The target is a pyridine nucleotide-disulphide oxidoreductase dimerisation domain-containing protein from Actinomycetes, possibly represented here by a single domain.

Target sequence: MFTTPELGRVGLSETEALHAGYGIRIATMPVSAIPRARTVGQLDGAWKAVVERGTDRILGAALHGRGSSEVIAVIHMAMLGDVPYQQLRDAVITHPTMAEGLQLLFSDAFLAP

Starting nanobody, numbered sequentially along the chain: QVQLVETGGGSVQAGDSLTLSCAASERISSVNRLGWYRQVPGKEREPVAALIIRTGATNYADSVEGRFTISRDNAKNTMYLRMSSLKPEDTAVYYCAAHEVDPYFGLFAYWGQGTQVTVSS

Co-folded model of the target and the binder:
């Protein structure tokens, strides 16, 4: 049985951030990279985040895939608290969860220079 | 809607000090971060200094740390950037910005029109 993956969105898209004049870095990761998604076999989707150069703050994110409507709340709270992306990258998030994928998303593997 | 107006730009010599002001048209109580950015033509706008409203914490670009100070006066709805030991590399258009994180719509950014700072050697 096939279902449409959840979508969670917050903040600015890449295009919106560029139009506003920000210097940005883009993180993009397939959901299949997340251990929990592999365990439950729900591999469809991708996560994307926009990070401001120089401040390392998250300007926005779009998460497609299992659990994205819940995981986006973590990013939303990080933005409200003015938390740099490194704190999500370096956090010890419960394993296995979909939210654990935020550590991977903001790693050097998926956050472009 | 918040409108921001920068003043205090001008031409100075290397080693001089200059203070920029950014006046807000309305109370900025919903804003979570205030900042100064600068832009040289043909380059991305770069962050220079930021002030976190809730905590009062400040942070600075490496290139200006120790020389620039961001501050605010809540009674006047005004933010400041005191720039000391200015260098020709600090020549740019300076913009003030206010960032508001809305629980339903995400991030809003408000920008001033910019003020030119020119530092001669």
């Amino acid at each position: 049985m096939f279902t449409t993956p959840e979508l969670g969105r917050v903040g600015l898209s890449e295009t919106e951030a560029l139009h506003a004049g920000y210097g940005i870095r883009i993180a993009t990761m397939p959901v299949s990279a997340i251990p929990r998604a592999r365990t439950v076999g729900q591999l469809d989707g991708a996560w994307k985040a926009v990070v401001e150069r120089g401040t390392d703050r998250i300007l926005g994110a779009a998460l497609h895939g299992r659990g994205s409507s819940e995981v986006i709340a973590v990013i939303h709270m990080a933005m409200l608290g003015d938390v740099p992306y490194q704190q999500l990258r370096d956090a010890v998030i419960t394993h296995p969860t979909m939210a654990e994928g935020l550590q991977l998303l903001f790693s050097d593997a998926f956050l472009a220079p | 809607q918040v409108q921001l107006v920068e003043t205090g730009g001008g031409s100075v010599q290397a080693g001089d000090s200059l203070t920029l002001s950014c006046a807000a048209s309305e109370r900025i109580s919903s804003v979570n971060r205030l900042g100064w950015y600068r832009q040289v033509p043909g380059k991305e706008r770069e962050p220079v200094a930021a002030l976190i409203i809730r905590t009062g914490a400040t942070n600075y670009a490496d290139s200006v740390e120790g020389r620039f100070t961001i501050s605010r006066d809540n009674a006047k709805n005004t933010m400041y950037l005191r720039m000391s030991s200015l260098k020709p590399e600090d020549t740019a258009v300076y913009y003030c910005a206010a960032h508001e994180v809305d629980p339903y719509f995400g991030l809003f950014a408000y920008w001033g029109q910019g003020t030119q700072v020119t530092v001669s050697s």

All structures and effects described here come from computation, and none has been measured by experiment.

## Trial 1: Asn32→Leu

For binding to the target, Asn32→Leu is predicted to be detrimental. Asn32, in the nanobody's CDR1, only brushes the target's Met79, Leu80 and Asp82. Leucine might seem a good partner for the first two, yet the variant cannot be placed reliably on the target. The small polar amide may matter more than its light contacts suggest. The starting design remains the current lead.

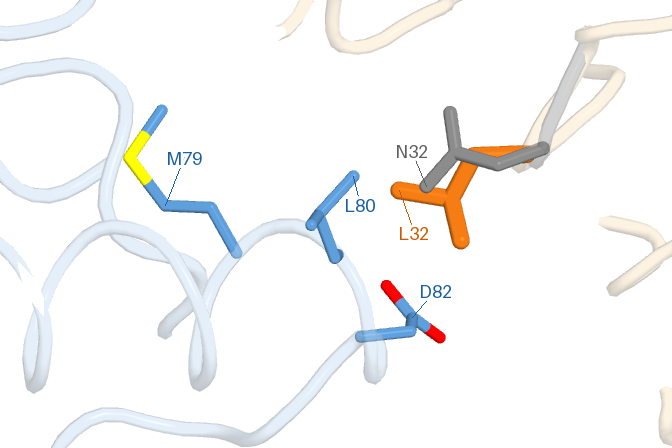
Asn32→Leu beside the target's Met79, Leu80 and Asp82, with the old side chain in gray, the new one in orange and target residues in blue. Each close-up shows one of several predicted models, with close polar atoms joined by dashes; the description keeps to bonds found in a majority of the models.

## Trial 2: Asn32→Tyr

For Asn32→Tyr, the model expects binding to fall. Tyrosine offers a polar group, but at the far end of a bulky ring, and the light contacts of the asparagine again give way to an uncertain binding mode. Both replacements are larger and more hydrophobic than asparagine, which suggests that this spot suits a compact polar residue. Asn32 stays.

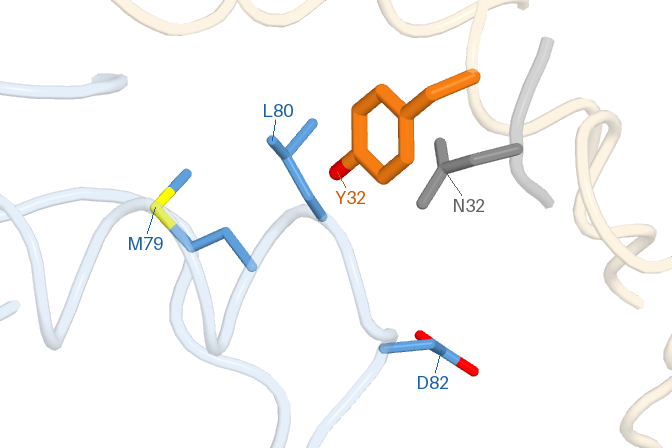
Asn32→Tyr with the target's Met79, Leu80 and Asp82.

## Trial 3: Val101→Tyr

Under the Val101→Tyr variant, interaction with the target is predicted to be disfavoured. Val101, in CDR3, rests against Met79 and Leu80, two hydrophobic residues of a target helix. With tyrosine, no dependable arrangement of the complex emerges. A short, branched hydrocarbon probably fits this patch better than a long aromatic side chain, and the valine is kept.

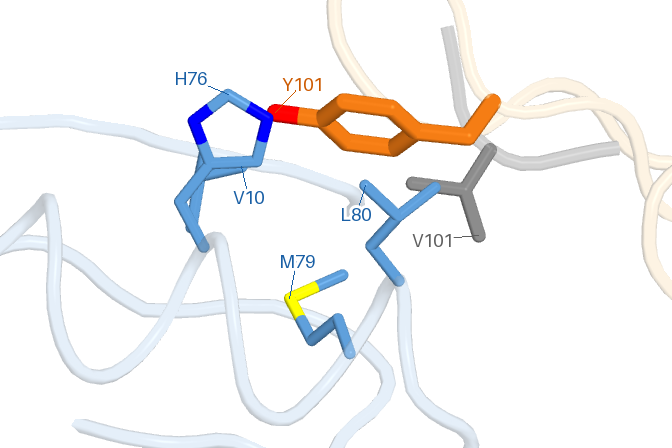
Val101→Tyr with the target's Val10, His76, Met79 and Leu80.

## Trial 4: His99→Asn + Val101→Thr + Asp102→Thr

As a variant of the current lead, His99→Asn + Val101→Thr + Asp102→Thr is a weaker predicted binder. In the lead's CDR3, His99 hydrogen-bonds to the target's Tyr22, Val101 covers the target's Met79 and Leu80, and Asp102 grazes the target's His76. The variant's position on the target is uncertain. Threonine keeps the shape of valine but brings a hydroxyl to a nonpolar patch, a plausible cost that cannot be separated from the other two mutations. None is retained.

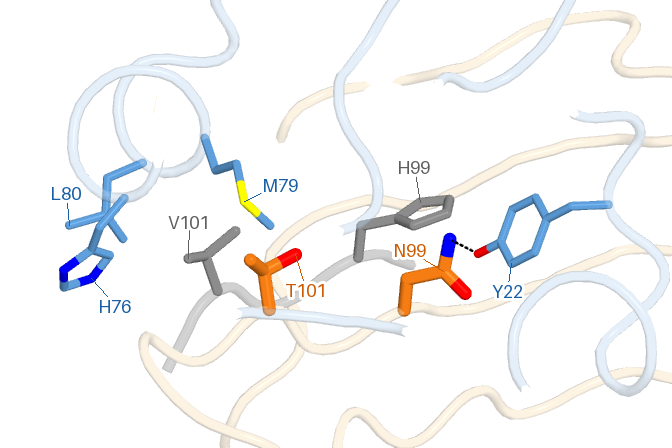
Val101→Thr and His99→Asn with the target's Tyr22, His76, Met79 and Leu80.

## Trial 5: Ile52→Val + Pro103→Ser

For binding to the target, Ile52→Val + Pro103→Ser is predicted to be beneficial. In CDR2, Val52 lies against the target's Asp82 just as the isoleucine does, with one carbon fewer. In CDR3, Ser103 has the same marginal contact with the target's His76 as the proline. The contacts therefore do not explain the gain, although replacing proline may let the loop settle differently. Both mutations enter the current lead.

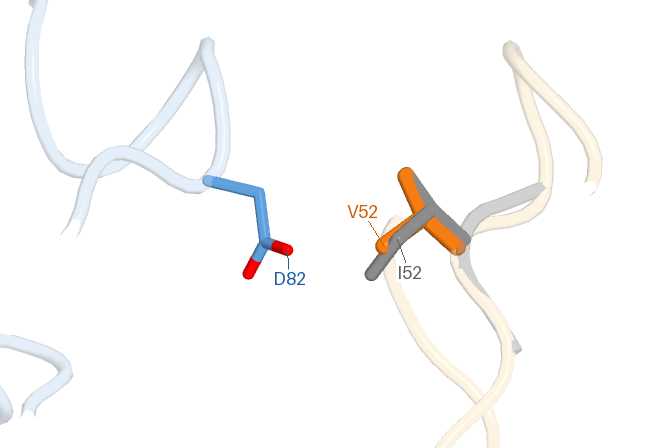
Ile52→Val with the target's Asp82.

## Trial 6: Phe105→Gly

For Phe105→Gly, the model expects binding to rise sharply. Despite its size, Phe105 in CDR3 makes only glancing contact with the target's Gly11. Gly105 forms a backbone-to-backbone hydrogen bond with that loop residue, and its backbone also bonds to His76 on the target helix. Elsewhere, the nanobody's Arg33 gains close contact with the target's Asp82.

Glycine has no side chain and can adopt backbone angles that other residues resist, so it probably lets the main chain approach the target closely. Removing a side chain can thus add interactions. Gly105 joins the current lead.

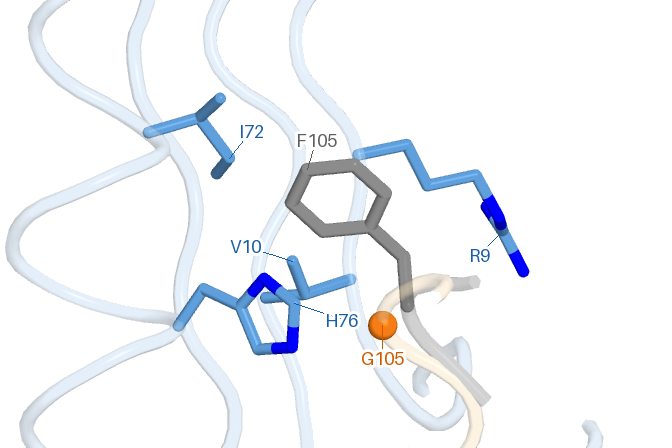
Phe105→Gly with the target's Arg9, Val10, Ile72 and His76.

## Trial 7: Gly105→Arg

Under the Gly105→Arg variant, interaction with the target is predicted to be strongly disfavoured. The backbone bonds to the target's Gly11 and His76 both disappear, and Arg105 finds no lasting contact in exchange. The nanobody's Arg33 also loses its close packing with the target's Asp82. This undoes the gains in contact from the previous trial and supports the idea that a long side chain hinders the loop's approach. Gly105 is kept.

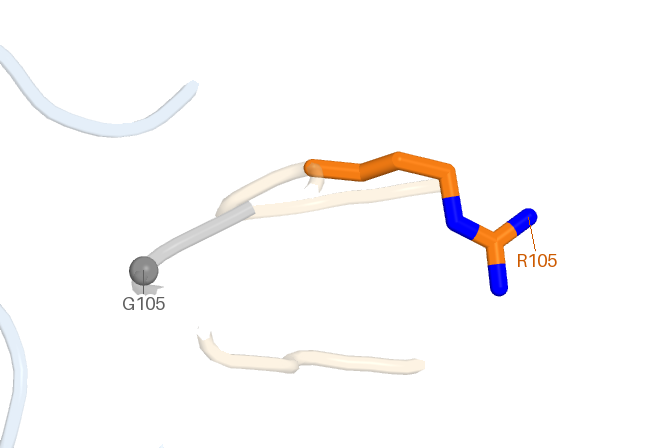
Gly105→Arg, with the earlier binder superimposed on the new pose and no target residue near enough to be drawn.

## Trial 8: Asn32→Asp + Asp102→Arg

As a variant of the current lead, Asn32→Asp + Asp102→Arg is a much weaker predicted binder. In the lead as it now stands, Asn32 hydrogen-bonds to the backbone of the target's Leu80, and the backbone of Asp102 bonds to the target's His76. The variant has no well-defined binding mode.

Aspartate matches asparagine in size but lacks the amide that can donate to a backbone carbonyl, and it brings negative charge near the target's Asp82. Arginine reverses the charge at position 102 and adds bulk. Either mutation could be responsible, and both are dropped.

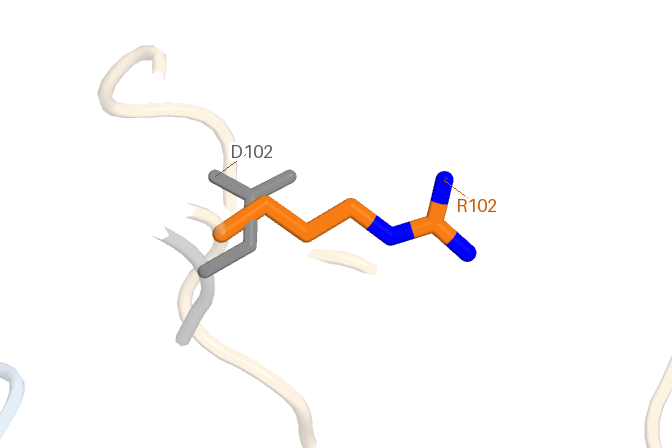
Asp102→Arg, with no target residue near enough to be drawn.

## Trial 9: Arg33→Gly

For binding to the target, Arg33→Gly is predicted to be highly detrimental. Arg33, in CDR1, forms salt bridges with the target's Glu52 and Asp82 and also lies snugly against the latter. Glycine can supply none of this, and the model no longer settles on a complex. The pairing with acidic residues appears to outweigh any repulsion from the target's nearby Arg57, so Arg33 stays.

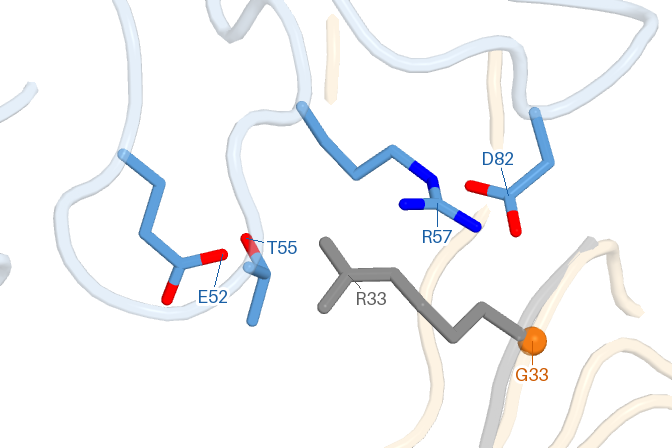
Arg33→Gly, superimposed on the earlier design's pose, with the target's Glu52, Thr55, Arg57 and Asp82.

## Trial 10: His99→Tyr + Val101→Asp

For His99→Tyr + Val101→Asp, the model expects binding to fall steeply. In the lead, His99 both hydrogen-bonds to and leans on the target's Tyr22, while Val101 meets the target's Met79 and Leu80. The variant cannot be positioned with any assurance. Burying a carboxylate against hydrophobic residues is costly, which makes Asp101 a likely contributor, but the effect of Tyr99 is not isolated. The current lead is unchanged.

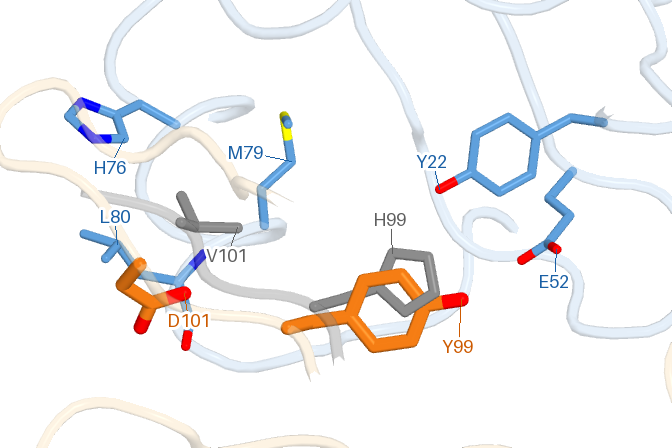
Val101→Asp and His99→Tyr, superimposed on the earlier design's pose, with the target's Tyr22, Glu52, His76, Met79 and Leu80.

## Trial 11: Ser103→His + Gly105→Met

Under the Ser103→His + Gly105→Met variant, interaction with the target is predicted to be disfavoured. His103 skims the target's His76, as the serine does, and also Leu80. Met105 keeps the backbone bond with the target's Gly11 and nestles against Val10, Ile72 and His76, but the backbone bond to His76 is lost. Position 105 can therefore accommodate a side chain, though the added packing may not repay the lost hydrogen bond. His103 may share the cost, and neither mutation is adopted.

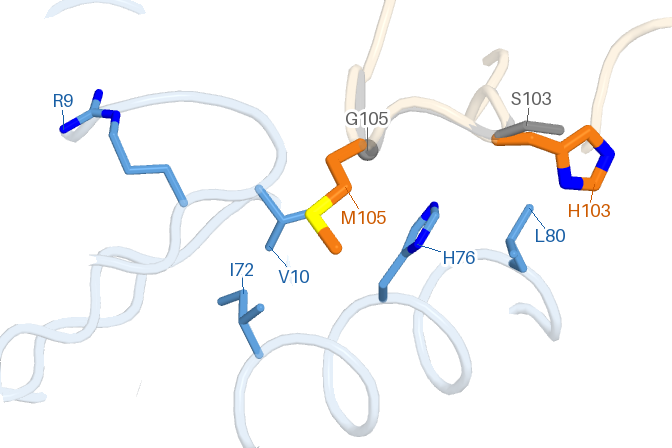
Gly105→Met and Ser103→His with the target's Arg9, Val10, Ile72, His76 and Leu80.

## Trial 12: His99→Arg

As a variant of the current lead, His99→Arg is a stronger predicted binder. Arginine preserves the hydrogen bond to the target's Tyr22, though not the packing on that ring, and reaches two target strand residues, forming a salt bridge with Glu52 and lying against Leu59. The nanobody's Arg33 gives up its own bridge to Glu52, so that acid effectively changes partners.

The nanobody's Ala109 now touches the target's Tyr22, and framework Trp111 hydrogen-bonds to the backbone of the target's Ala20. The gain may owe as much to these adjustments as to the arginine's own contacts. Arg99 enters the current lead.

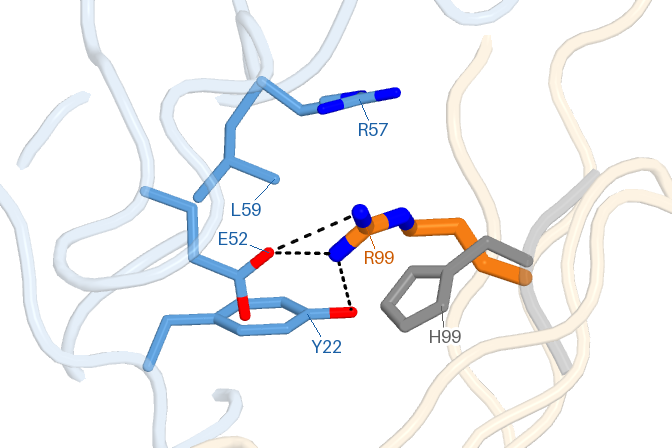
His99→Arg with the target's Tyr22, Glu52, Arg57 and Leu59.

## Trial 13: Arg99→Gly + Gly106→Asn + Ala109→Pro

For binding to the target, Arg99→Gly + Gly106→Asn + Ala109→Pro is predicted to be beneficial. Gly99 surrenders the arginine's contacts with the target's Tyr22, Glu52 and Leu59. Position 106 has no persistent contact before or after, and Pro109 sits against the target's Tyr22 as the alanine does.

The new interactions lie outside CDR3. The nanobody's Arg33 hydrogen-bonds to the backbone of the target's Ile58, and the backbones of its Leu34 and Leu51 bond to the target's Arg57. Removing Arg99 may make room for that target loop, while proline may stiffen CDR3 and suits an aromatic partner. No one mutation can be credited, and all three pass into the current lead.

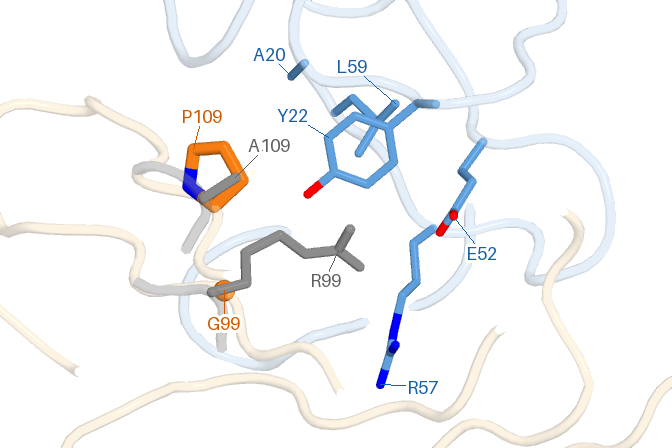
Arg99→Gly and Ala109→Pro with the target's Ala20, Tyr22, Glu52, Arg57 and Leu59.

## Trial 14: Tyr104→Phe + Leu107→Ser + Pro109→Ala

For Tyr104→Phe + Leu107→Ser + Pro109→Ala, the model expects binding to drop markedly. In the lead's CDR3, Tyr104 is only just in reach of the target's His76, Leu107 fits against the target's Leu12 and Leu59, and Pro109 meets the target's Tyr22. The variant yields no trustworthy complex. Since alanine serves at position 109 in earlier leads, the loss of leucine's hydrophobic contacts is the more obvious suspect, though it is not tested alone. All three mutations are discarded.

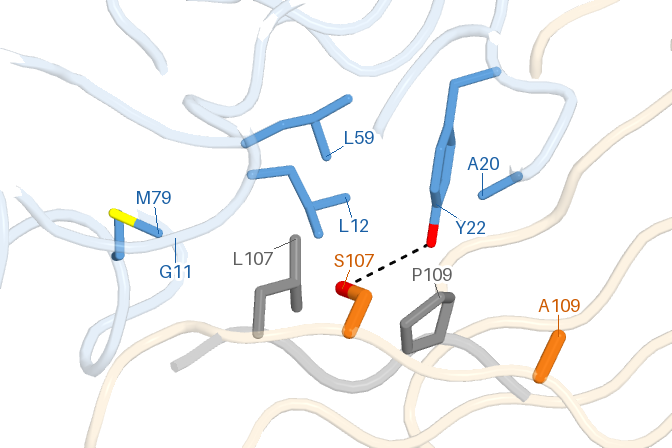
Leu107→Ser and Pro109→Ala with the target's Gly11, Leu12, Ala20, Tyr22, Leu59 and Met79.

## Trial 15: Pro109→Asp

Under the Pro109→Asp variant, interaction with the target is predicted to be heavily disfavoured. The proline's contact with the target's Tyr22 gives way to a complex whose geometry is in doubt. Proline and alanine both offer that ring a small nonpolar surface, whereas aspartate presents a charge that prefers to stay hydrated. That difference probably accounts for the loss, and Pro109 remains.

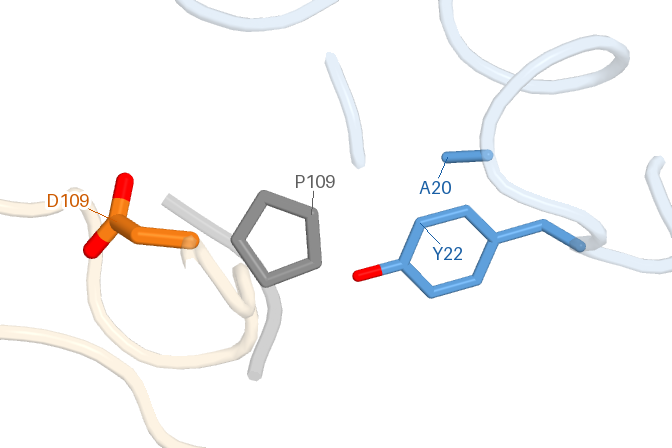
Pro109→Asp with the target's Ala20 and Tyr22.

## Trial 16: Leu34→Arg + Val101→Ser + Gly105→Arg

As a variant of the current lead, Leu34→Arg + Val101→Ser + Gly105→Arg is a far weaker predicted binder. In the lead, the backbone of Leu34 bonds to the target's Arg57, Val101 covers the target's Met79 and Leu80, and Gly105 bonds to the target's Gly11 and His76. No reliable placement is found for the variant. Arg105 is already damaging by itself in an earlier lead, Ser101 removes hydrophobic surface, and Arg34 may disturb CDR1 near a positive target residue. Their shares are unknown, and none is kept.

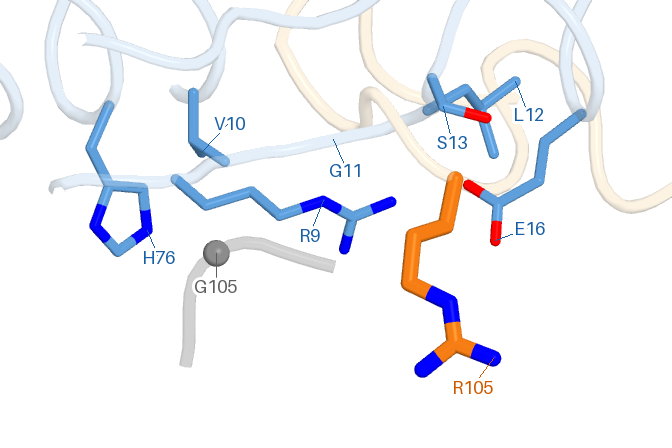
Gly105→Arg, superimposed on the earlier design's pose, with the target's Arg9, Val10, Gly11, Leu12, Ser13, Glu16 and His76.

## Trial 17: Asn32→Ile + Leu34→Gln + Ala50→Gln

For binding to the target, Asn32→Ile + Leu34→Gln + Ala50→Gln is predicted to be severely detrimental. In the lead, Asn32 bonds to the backbone of the target's Leu80, the backbone of Leu34 bonds to the target's Arg57, and Ala50 in CDR2 lightly touches the target's Thr55 and Arg57. How the variant would sit on the target is unresolved. Isoleucine cannot make the amide's hydrogen bond, and the glutamines may disturb the surface facing Arg57, but the causes cannot be separated. The current lead stands.

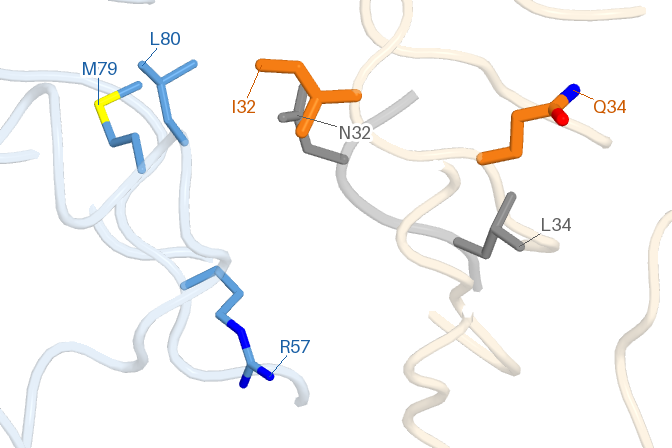
Asn32→Ile and Leu34→Gln with the target's Arg57, Met79 and Leu80.

## The resulting design

The best design is the one reached in trial 13. It differs from the start by Ile52→Val + His99→Gly + Pro103→Ser + Phe105→Gly + Gly106→Asn + Ala109→Pro. Its predicted binding is far better than that of the starting nanobody, and its interface is modelled with confidence.

Final sequence: QVQLVETGGGSVQAGDSLTLSCAASERISSVNRLGWYRQVPGKEREPVAALVIRTGATNYADSVEGRFTISRDNAKNTMYLRMSSLKPEDTAVYYCAAGEVDSYGNLFPYWGQGTQVTVSS

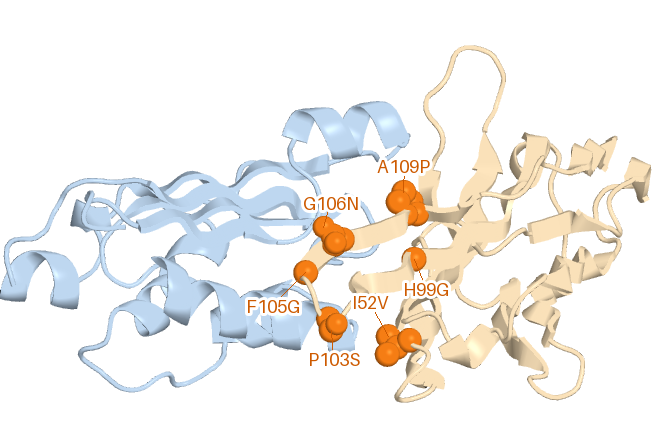
The whole final complex, with the target in pale blue, the nanobody in pale orange and the side chains that differ from the start as orange spheres.

## What the target favours

In CDR1, the predictions favour arginine at position 33, which forms a salt bridge with the target's Asp82 and hydrogen-bonds to the backbones of its Ile58 and Met79. Beside it they favour asparagine at 32, whose compact amide bonds to the backbone of the target's Leu80. The main chain at nanobody positions 34 and 51 engages the target's Arg57, and Val52 rests on the target's Asp82.

In CDR3, they favour modestly sized nonpolar side chains: Val101 for the target's Met79 and Leu80, Leu107 for its Leu12 and Leu59, and Pro109 for its Tyr22. Glycine is preferred at 105, where the backbone reaches the target's Gly11 and His76, and the backbone of Asp102 also bonds to that histidine. Position 99 is more adaptable, with arginine improving on histidine and glycine doing better still in the company of Asn106 and Pro109. The framework contributes too, although it is never varied here: Tyr37 meets the target's Glu52, Pro47 its Gly54 and Thr55, and Trp111 its Ala20 and Tyr22.

The predictions argue against removing Arg33, placing bulky or hydrophobic residues at 32, putting arginine or phenylalanine at 105, and introducing tyrosine at 101 or aspartate at 109. Polar replacements at 101 and 107 also fare badly, though they are seen only in combinations. Overall, the models favour a nanobody that preserves its small hydrophobic contacts and its charge pair with the target's Asp82, while leaving its backbone room to approach and form hydrogen bonds.